The target is a response regulator from a two-component system, unclassified family, from Lewinellaceae.

Target sequence: MTPHRVLLIEDDPLEAALAKRTLRQIDKSIDVVFLRDGAHFLQFYQKNHPVKGISLAIMDLHMPRVDGFGVLQKLQDAGQRAPFPIVMFSSSEDQEEIDQAYSLGASAFVRKPTAPKAYRAAMEHIVNFWLTTNRR

Starting nanobody, numbered sequentially along the chain: QVQLVESGGGLVQAGGSLRLSCTASGRTSRVYTYAWFRQAPGKEREFLATVVWVNGNTYYMDSVKGRFTISRDKGKNTVYLQMDSLKPEDTAVYYCTALDGLGTPFAYWGQGTQVTVSS

The predicted pose of the binder on its target:
Amino acid sequence: MTPHRVLLIEDDPLEAALAKRTLRQIDKSIDVVFLRDGAHFLQFYQKNHPVKGISLAIMDLHMPRVDGFGVLQKLQDAGQRAPFPIVMFSSSEDQEEIDQAYSLGASAFVRKPTAPKAYRAAMEHIVNFWLTTNRR
Amino acid sequence: QVQLVESGGGLVQAGGSLRLSCTASGRTSRVYTYAWFRQAPGKEREFLATVVWVNGNTYYMDSVKGRFTISRDKGKNTVYLQMDSLKPEDTAVYYCTALDGLGTPFAYWGQGTQVTVSS
């Protein structure tokens, strides 16, 4: 059985460390691949196309250089749909931003909670919904 | 509030097919994603497939990919799960669920429909 590989796209190093730690606490077998912004995600995606072995991408919406919208837009313009779900994980509550993310091809939009207990719960729900455990 | 009603379950022989339906009513304008889960007796609820309502993108658990197809009919506010090449291990209660755009966890679940696959 192959462990789940999760892409984490987050430009803030403290938030990235928290997200990695939280994912590992939920399931130690998750292989977290960290990408520091949307540009690095696009570079990873194009270099490894067709991308295989990725179960899920968790992507921040607001990032420098190429943000989450820019990633989704670039994939759409290239006629490419990622073979894995892309979950936006953002502090935004702006309805126009939520609608835009979905229209550009996001699989889900999950608000980043401010309280630590709620943060872990949100990550658990993302993992439980989007990751499959290959247990026979 | 969103109400989800599954239908189409039943008894089928191995190798057969069933099509499940999930009809949504209520405040559905804020539902962005629908999914199917199943739960066999004594087991945890298992994700099967999802469809993003706006763009139609679909995602499948590997164990059902190629056998199950999720689809939607916007005009009927209905999500379908076409299940082909059914096996006895597919016997379970099948649940429809819906994801609110800002909601965590998933807020809406149907009551389920039983699928029984006999050998």

Every structure and every outcome described here was computed, and no experiment has yet tested any of them.

Trial 1 introduced Arg30Ile + Ala35Leu + Leu99Phe + Gly101Pro into the starting design. The binder's Arg30 hydrogen-bonded to and packed against the target's Gln95, and Ala35 lay on Phe129. Leu99 had only a light touch on Ala108, and Gly101 on Ile98, Tyr102 and Phe109. Basically, this combination pushed predicted binding downward, so the starting design was kept. The model gave no reliable placement for the new side chains. One plausible factor is that isoleucine cannot replace arginine's hydrogen bond to Gln95.

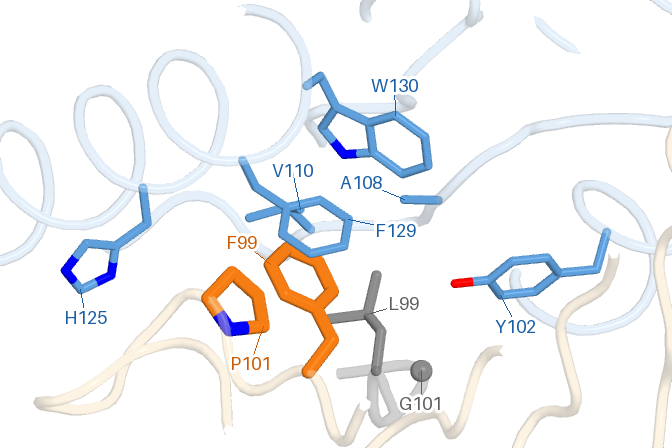
Leu99Phe and Gly101Pro, with the old side chains in gray, the new ones in orange and target residues Tyr102, Ala108, Val110, His125, Phe129 and Trp130 in blue. The close-ups each come from a single predicted structure, whose polar contacts are dashed; the description keeps to bonds found in a majority of the models.

Trial 2 tested Arg30Lys + Tyr32Asp + Gly101Tyr + Thr104Asn, again on the starting design. Tyr32 hydrogen-bonded to the target's Gln95 and Asp99 and packed on Ile98 and Tyr102. Arg30 held Gln95, Gly101 grazed Ile98, Tyr102 and Phe109, and Thr104 grazed Val110. This variant of the binder was predicted to lose affinity, and none of its substitutions was carried forward. Its interface could not be modelled with confidence. Asp32 would have brought a negative charge toward the target's own Asp99, a likely source of repulsion.

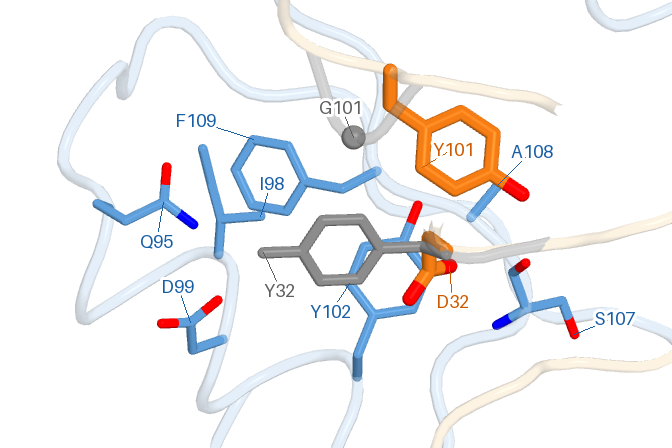
Tyr32Asp and Gly101Tyr, with the variant laid onto the earlier design's pose, near target residues Gln95, Ile98, Asp99, Tyr102, Ser107, Ala108 and Phe109.

Trial 3 combined Thr50Ile + Asn55Asp + Asn57Glu + Phe106Tyr on the same parent. Thr50 packed on the target's Phe129 and Trp130, and Phe106 also rested on Phe129. Asn55 used its side chain to hydrogen-bond to the backbone of Tyr102, while Asn57 lay against Arg81. In the predictions, the variant behaved as a compromised binder, and the starting design remained the best so far. No dependable pose emerged. A negative charge at position 57 should suit Arg81, so the earlier contacts do not explain the loss.

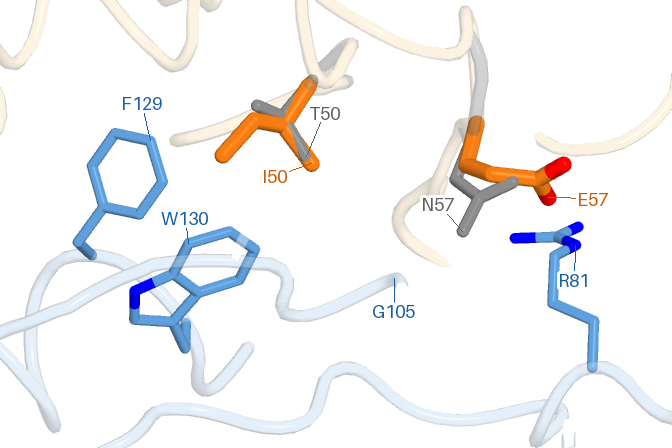
Thr50Ile and Asn57Glu, with the variant laid onto the earlier design's pose, near target residues Arg81, Gly105, Phe129 and Trp130.

Trial 4 made Tyr32Leu + Val52Tyr + Leu102Trp + Pro105Gln in the starting design. Tyr32 had the contacts described in trial 2, and Val52 packed on the target's Ser107. Leu102 skimmed Ile98, Phe109 and Arg111, and Pro105 skimmed His125. The predicted effect on binding was detrimental, and the parent was retained. The new contacts remained unresolved. Leucine at position 32 cannot form tyrosine's side-chain hydrogen bonds to Gln95 and Asp99, which may have contributed.

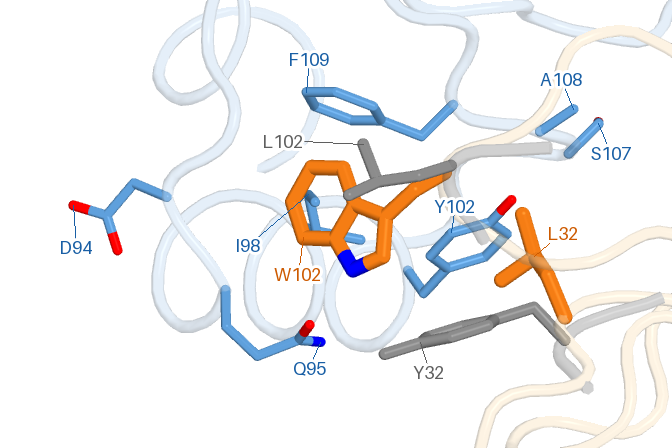
Tyr32Leu and Leu102Trp, with the variant laid onto the earlier design's pose, near target residues Asp94, Gln95, Ile98, Tyr102, Ser107, Ala108 and Phe109.

Trial 5 placed Val31Trp + Tyr34Phe + Gly103Thr + Thr104Gly in the starting design. Val31, Tyr34 and Gly103 had no lasting target contact, and Thr104 only brushed Val110. Basically, this set pushed predicted binding strongly upward, and all four substitutions were carried forward. Trp31 packed on the target's Gln95, Ile98, Asp99 and Tyr102, with a side-chain hydrogen bond to Asp99 and a backbone one to Tyr102. The pose shifted: Arg30 exchanged Gln95 for a salt bridge with Asp99, Thr33 and Leu99 packed on Phe129, and Tyr32 left Ile98. Phe34 touched Phe129 lightly, while Thr103 and Gly104 made no steady contact. Trp31's large aromatic surface probably helped, though the trial did not isolate it.

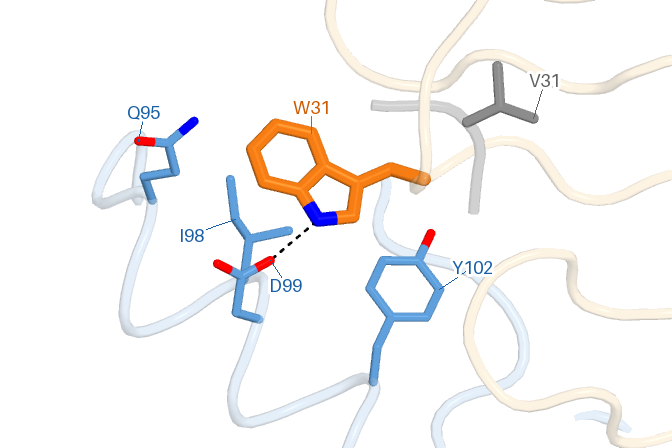
Val31Trp beside target residues Gln95, Ile98, Asp99 and Tyr102.

Trial 6 brought Val54Leu + Tyr59Thr + Thr97Val + Leu99Arg to this new parent. Val54 packed on the target's Tyr102, Tyr59 on Phe84 and Pro85, and Leu99 on Phe129 and Trp130; Thr97 just reached Phe129. This variant of the binder was predicted to lose much of its affinity, and the trial 5 design stayed the best so far. The model could not settle the altered interface. Threonine offers far less surface than tyrosine to Phe84 and Pro85, a probable part of the cost.

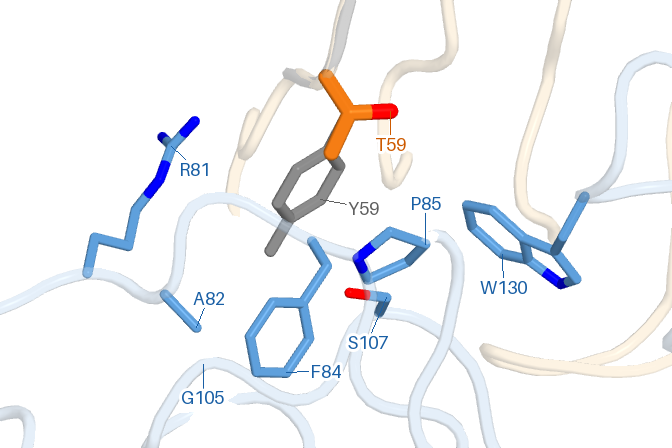
Tyr59Thr, with the variant laid onto the earlier design's pose, near target residues Arg81, Ala82, Phe84, Pro85, Gly105, Ser107 and Trp130.

Trial 7 paired Leu99Arg + Ala107Tyr on the trial 5 design. Leu99 packed on the target's Phe129 and Trp130, and Ala107 made slight contact with His125. Variant Leu99Arg + Ala107Tyr behaved as a badly compromised binder in the predictions, and neither substitution was kept. No trustworthy contacts could be assigned. Arginine probably suits this aromatic patch less well than leucine because its charge is costly to bury.

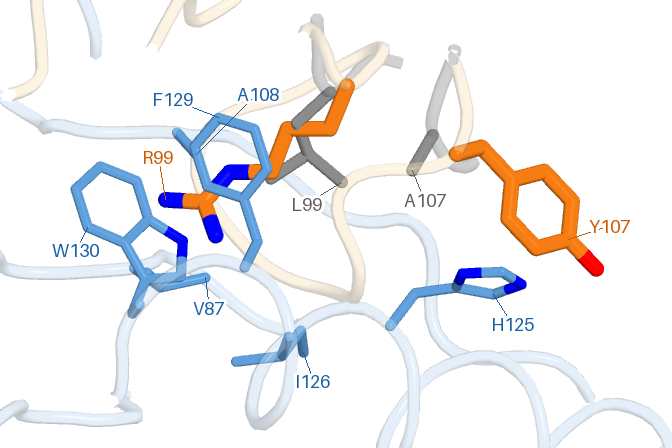
Leu99Arg and Ala107Tyr, with the variant laid onto the earlier design's pose, near target residues Val87, Ala108, His125, Ile126, Phe129 and Trp130.

Trial 8 applied Trp31Tyr + Ala35Glu + Thr50Ser + Asn57Asp to the trial 5 design. Trp31 held the target's Gln95, Ile98, Asp99 and Tyr102 as before. Ala35 packed on Phe129, Thr50 on Trp130, and Asn57 both packed on and hydrogen-bonded to Arg81. The predicted effect on binding was severely detrimental, so the parent stood. The modelled binder moved to a different site: Tyr31 met Arg5, Val33 and Phe44; Glu35 paired with Arg36 and Arg65; Ser50 bonded to Gln43; and Asp57 contacted Gln43 and Lys47, the latter through a salt bridge. A charged Glu35 would fit poorly against Phe129, which may have favored the move.

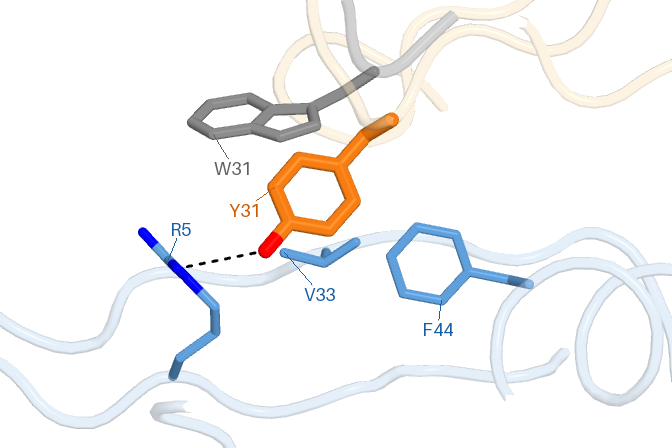
Trp31Tyr, with the old binder laid onto the new pose, near target residues Arg5, Val33 and Phe44.

Trial 9 changed Val52Thr + Val54Phe + Gly101Val + Leu102Tyr in the trial 5 design. Val52 packed on the target's Tyr102 and Ser107, Val54 on Tyr102, and Leu102 on Ile98 and Phe109. Gly101 shared a backbone-to-backbone hydrogen bond with Arg111. Basically, the four together pushed predicted binding sharply downward, and the parent was retained. The resulting contacts were too uncertain to read. Valine's added bulk at position 101 may have disturbed the close backbone pairing.

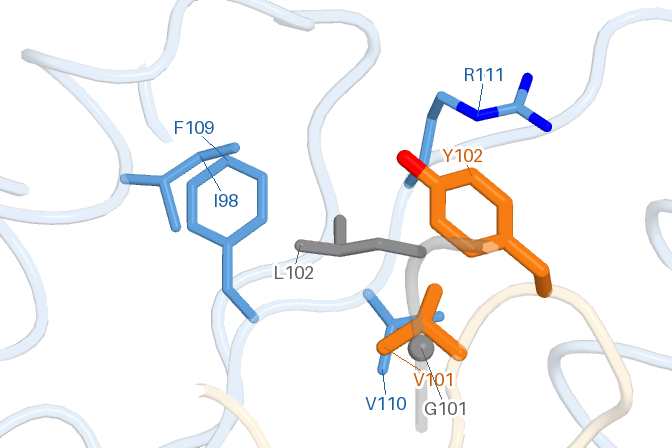
Gly101Val and Leu102Tyr, with the variant laid onto the earlier design's pose, near target residues Ile98, Phe109, Val110 and Arg111.

Trial 10 joined Ala35Phe + Gly101Ile on the trial 5 design. Ala35 packed on the target's Phe129, and Gly101 paired with Arg111 through the backbone. The Ala35Phe + Gly101Ile variant of the binder was predicted to lose much of its affinity, leaving the best design so far unchanged. Its pose was not credible enough to show new contacts. Both replacements are much larger than the originals, so crowding is a reasonable suspicion.

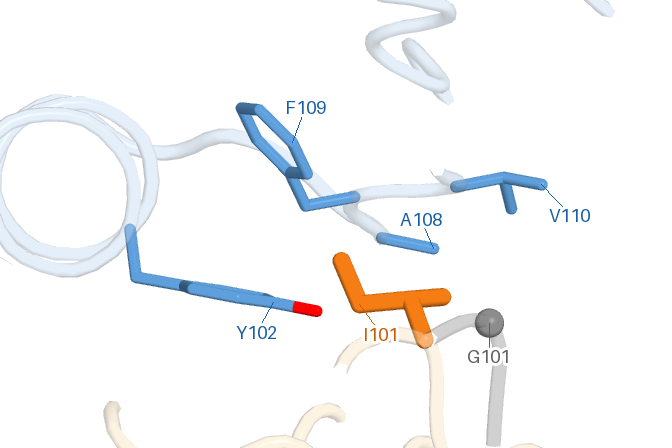
Gly101Ile, with the variant laid onto the earlier design's pose, near target residues Tyr102, Ala108, Phe109 and Val110.

Trial 11 put Ser29Phe + Tyr32Trp + Leu102Gly + Gly104Thr into the trial 5 design. Ser29, Tyr32 and Gly104 had no steady target contact there, while Leu102 packed on the target's Ile98 and Phe109. In the predictions, this variant behaved as an improved binder, and all four substitutions were carried forward. Phe29, Trp32 and Thr104 still made no steady contact, and Gly102 only grazed Arg111. Elsewhere, Pro105 gained packing on Pro113 and Ala107 on His125. Those gains may have outweighed the lost leucine contacts, but the contacts do not show which substitution mattered.

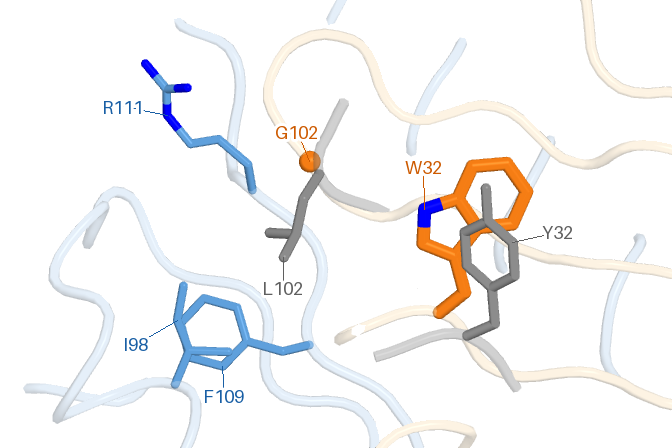
Tyr32Trp and Leu102Gly near target residues Ile98, Phe109 and Arg111.

Trial 12 introduced Trp31Phe + Thr50Ile + Val52Gln + Phe106Tyr into the trial 11 design. Trp31 packed on the target's Gln95, Ile98, Asp99 and Tyr102 and hydrogen-bonded to Asp99 and Tyr102. Thr50 lay on Trp130, Val52 on Tyr102 and Ser107, and Phe106 on His125. The predicted effect on binding was strongly detrimental, and the parent was kept. No firm pose replaced the old one. Phenylalanine keeps an aromatic ring at position 31 but cannot make tryptophan's side-chain hydrogen bond to Asp99, a possible contributor.

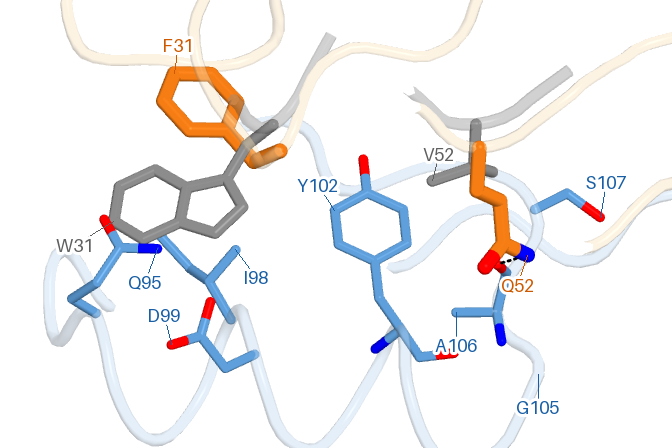
Trp31Phe and Val52Gln near target residues Gln95, Ile98, Asp99, Tyr102, Gly105, Ala106 and Ser107.

Trial 13 tried Thr97Ser + Pro105Leu on the trial 11 design. Thr97 packed on the target's Phe129, and Pro105 on Val110, Pro113 and Ala122. Basically, Thr97Ser + Pro105Leu pushed predicted binding far downward, and neither was carried forward. The model offered no secure view of the new side chains. Leucine is also greasy, so loss of hydrophobic character at position 105 cannot be the explanation; proline's compact, rigid shape may matter.

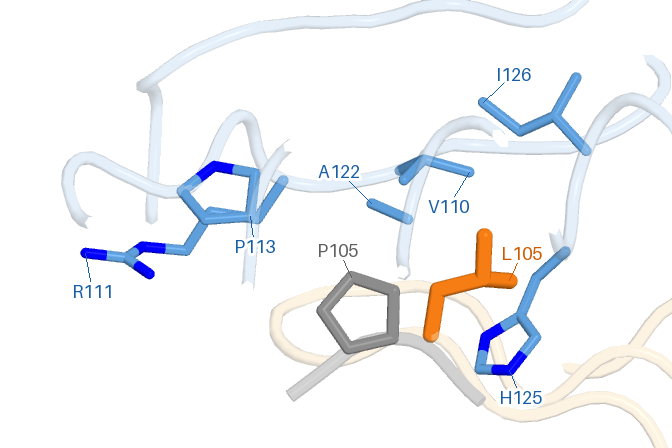
Pro105Leu near target residues Val110, Arg111, Pro113, Ala122, His125 and Ile126.

Trial 14 combined Asn55Gln + Gly101Glu on the trial 11 design. Asn55 hydrogen-bonded through its side chain to the backbone of the target's Tyr102, and Gly101 kept its backbone pairing with Arg111. The Asn55Gln + Gly101Glu variant of the binder was predicted to lose much of its affinity, and its parent remained the best so far. Its contacts could not be determined. Glutamine has asparagine's amide on a longer side chain, which may not fit the same hydrogen bond.

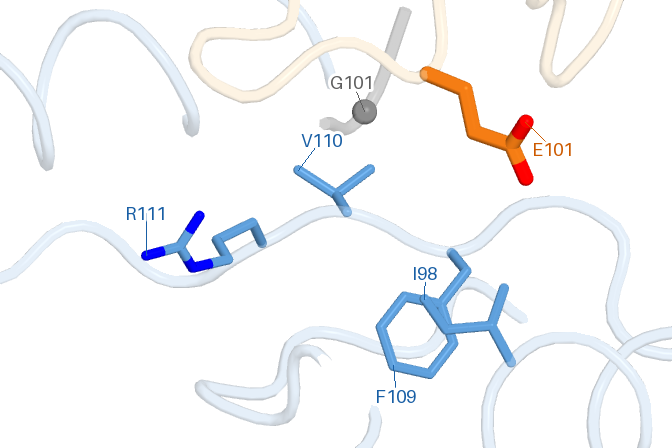
Gly101Glu, with the variant laid onto the earlier design's pose, near target residues Ile98, Phe109, Val110 and Arg111.

Trial 15 made Ala98Gly + Ala107Leu in the trial 11 design. Ala98 lightly met the target's Phe129, while Ala107 packed on His125 and hydrogen-bonded to it through the backbone. Variant Ala98Gly + Ala107Leu behaved as an improved binder in the predictions, and both substitutions were carried forward. Gly98 kept its light contact. Leu107 gave up the backbone hydrogen bond but packed on His125, Asn128 and Phe129, and Thr50 gained contact with Phe129. Leucine's larger hydrophobic surface is the likeliest reason, though the pair was not separated.

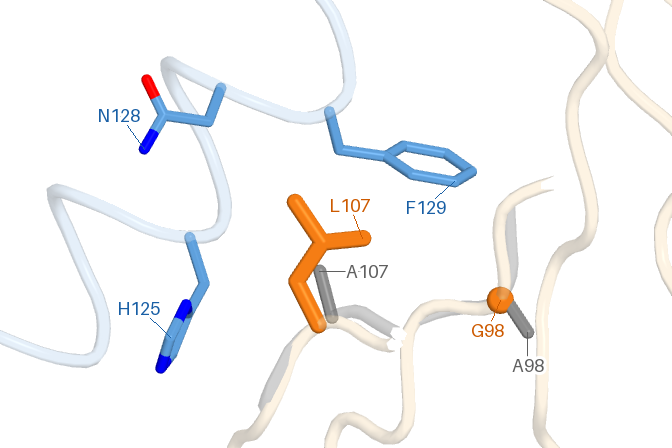
Ala98Gly and Ala107Leu near target residues His125, Asn128 and Phe129.

Trial 16 placed Val52Ile + Tyr59Glu + Gly101Ser + Pro105Ser in the trial 15 design. Val52 packed on the target's Tyr102 and Ser107. Tyr59 packed on Pro83, Phe84 and Pro85 and hydrogen-bonded to the backbone of Pro83. Gly101 paired with Arg111, and Pro105 covered Val110, Arg111, Pro113 and Ala122. The predicted effect on binding was profoundly detrimental, and the parent was retained. No convincing interface was recovered. Replacing Tyr59 with charged glutamate probably sacrificed aromatic packing on a largely hydrophobic patch.

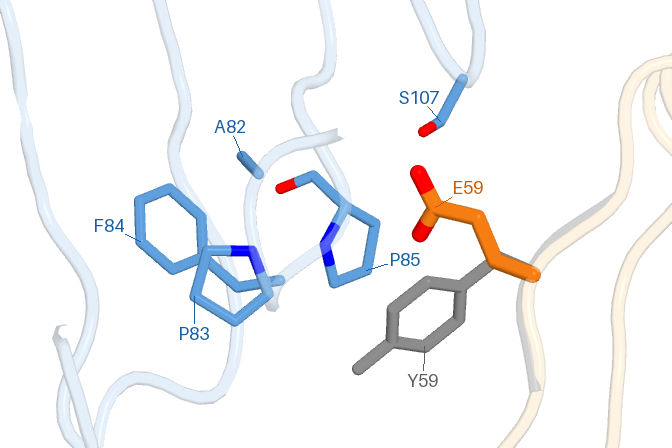
Tyr59Glu, with the variant laid onto the earlier design's pose, near target residues Ala82, Pro83, Phe84, Pro85 and Ser107.

Trial 17 tested Thr33Ser + Thr50Val + Tyr59Arg + Pro105Tyr on the trial 15 design. Thr33 hydrogen-bonded to the backbone of the target's Ser107 and packed on Phe129; Thr50 packed on Phe129 and Trp130. Tyr59 and Pro105 had the contacts given in trial 16. Basically, this set pushed predicted binding steeply downward, and nothing was carried forward. Ser33 and Val50 preserved their predecessors' contacts. Arg59 bonded to the backbones of Ala82 and Phe84 and packed on Phe84 and Pro85, while Tyr105 reached Pro113, Ala118, Ala121, Ala122 and His125. Gly101 lost its pairing with Arg111, perhaps because the bulkier Tyr105 disturbed the loop, but so many surviving contacts leave the size of the drop largely unexplained.

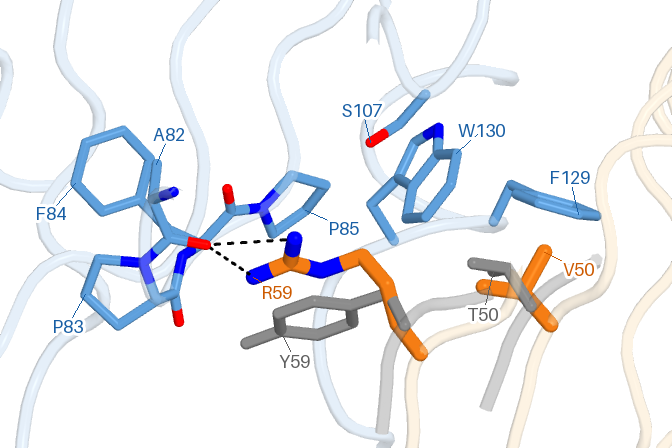
Thr50Val and Tyr59Arg near target residues Ala82, Pro83, Phe84, Pro85, Ser107, Phe129 and Trp130.

Trial 18 applied Thr58Gly + Tyr59Leu + Leu99Ala + Phe106Leu to the trial 15 design. Thr58 made a backbone hydrogen bond to the target's Arg81, Tyr59 held Pro83, Phe84 and Pro85, Leu99 packed on Phe129, and Phe106 on His125. This variant of the binder was predicted to lose much of its affinity, and the parent was kept. Gly58 barely reached Arg81, Leu59 retained only Pro85, Ala99 lost steady contact, and Leu106 turned to Phe129. The pose shifted, adding contacts from Asn55 to Ala106, Asn57 to Arg81 and Thr103 to Val110. Ala35 and Phe37 left Phe129, however, and Phe47 left Trp130. Reduced hydrophobic surface probably weakened the interface.

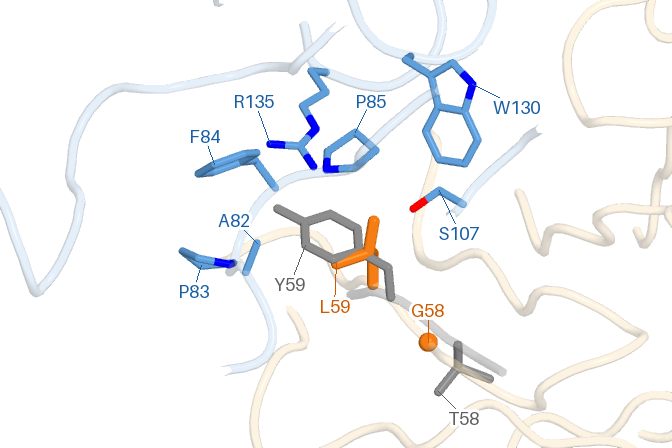
Thr58Gly and Tyr59Leu near target residues Ala82, Pro83, Phe84, Pro85, Ser107, Trp130 and Arg135.

The trial 15 design finished as the overall best, predicted to bind far better than the starting nanobody through a confidently modelled interface.

Final design: QVQLVESGGGLVQAGGSLRLSCTASGRTFRWWTFAWFRQAPGKEREFLATVVWVNGNTYYMDSVKGRFTISRDKGKNTVYLQMDSLKPEDTAVYYCTGLDGGTTPFLYWGQGTQVTVSS

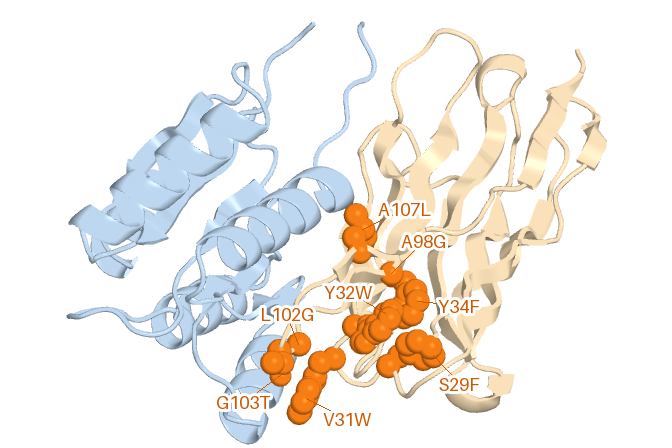
The whole final complex, with the target in pale blue, the binder in pale orange and the side chains that differ from the start as orange spheres.

The predictions favor a binder that grips this target at several linked points. At position 31, they favor tryptophan, which packs around Ile98 and Tyr102 and hydrogen-bonds to Asp99; sets with tyrosine or phenylalanine there fared worse. Arg30 adds a salt bridge to Asp99. Around Phe129, a small Ala35 and a medium-sized, greasy Leu99 fit best among the sets tried, with Leu107 extending the contact toward His125 and Asn128. Tyr59 should stay aromatic to cover Pro83, Phe84 and Pro85, and Asn55 should keep its side-chain hydrogen bond to the backbone of Tyr102. In the third loop, Gly101 supports backbone pairing with Arg111, while Pro105 fills the surface formed by Val110, Pro113 and Ala122. Every set that replaced either one was predicted to do worse.

The predictions advise against charge facing Phe129, bulk at positions 35 and 101, and trimming Tyr59 or Leu99. These cautions remain provisional, because the substitutions were always tested in combination and no single one was isolated.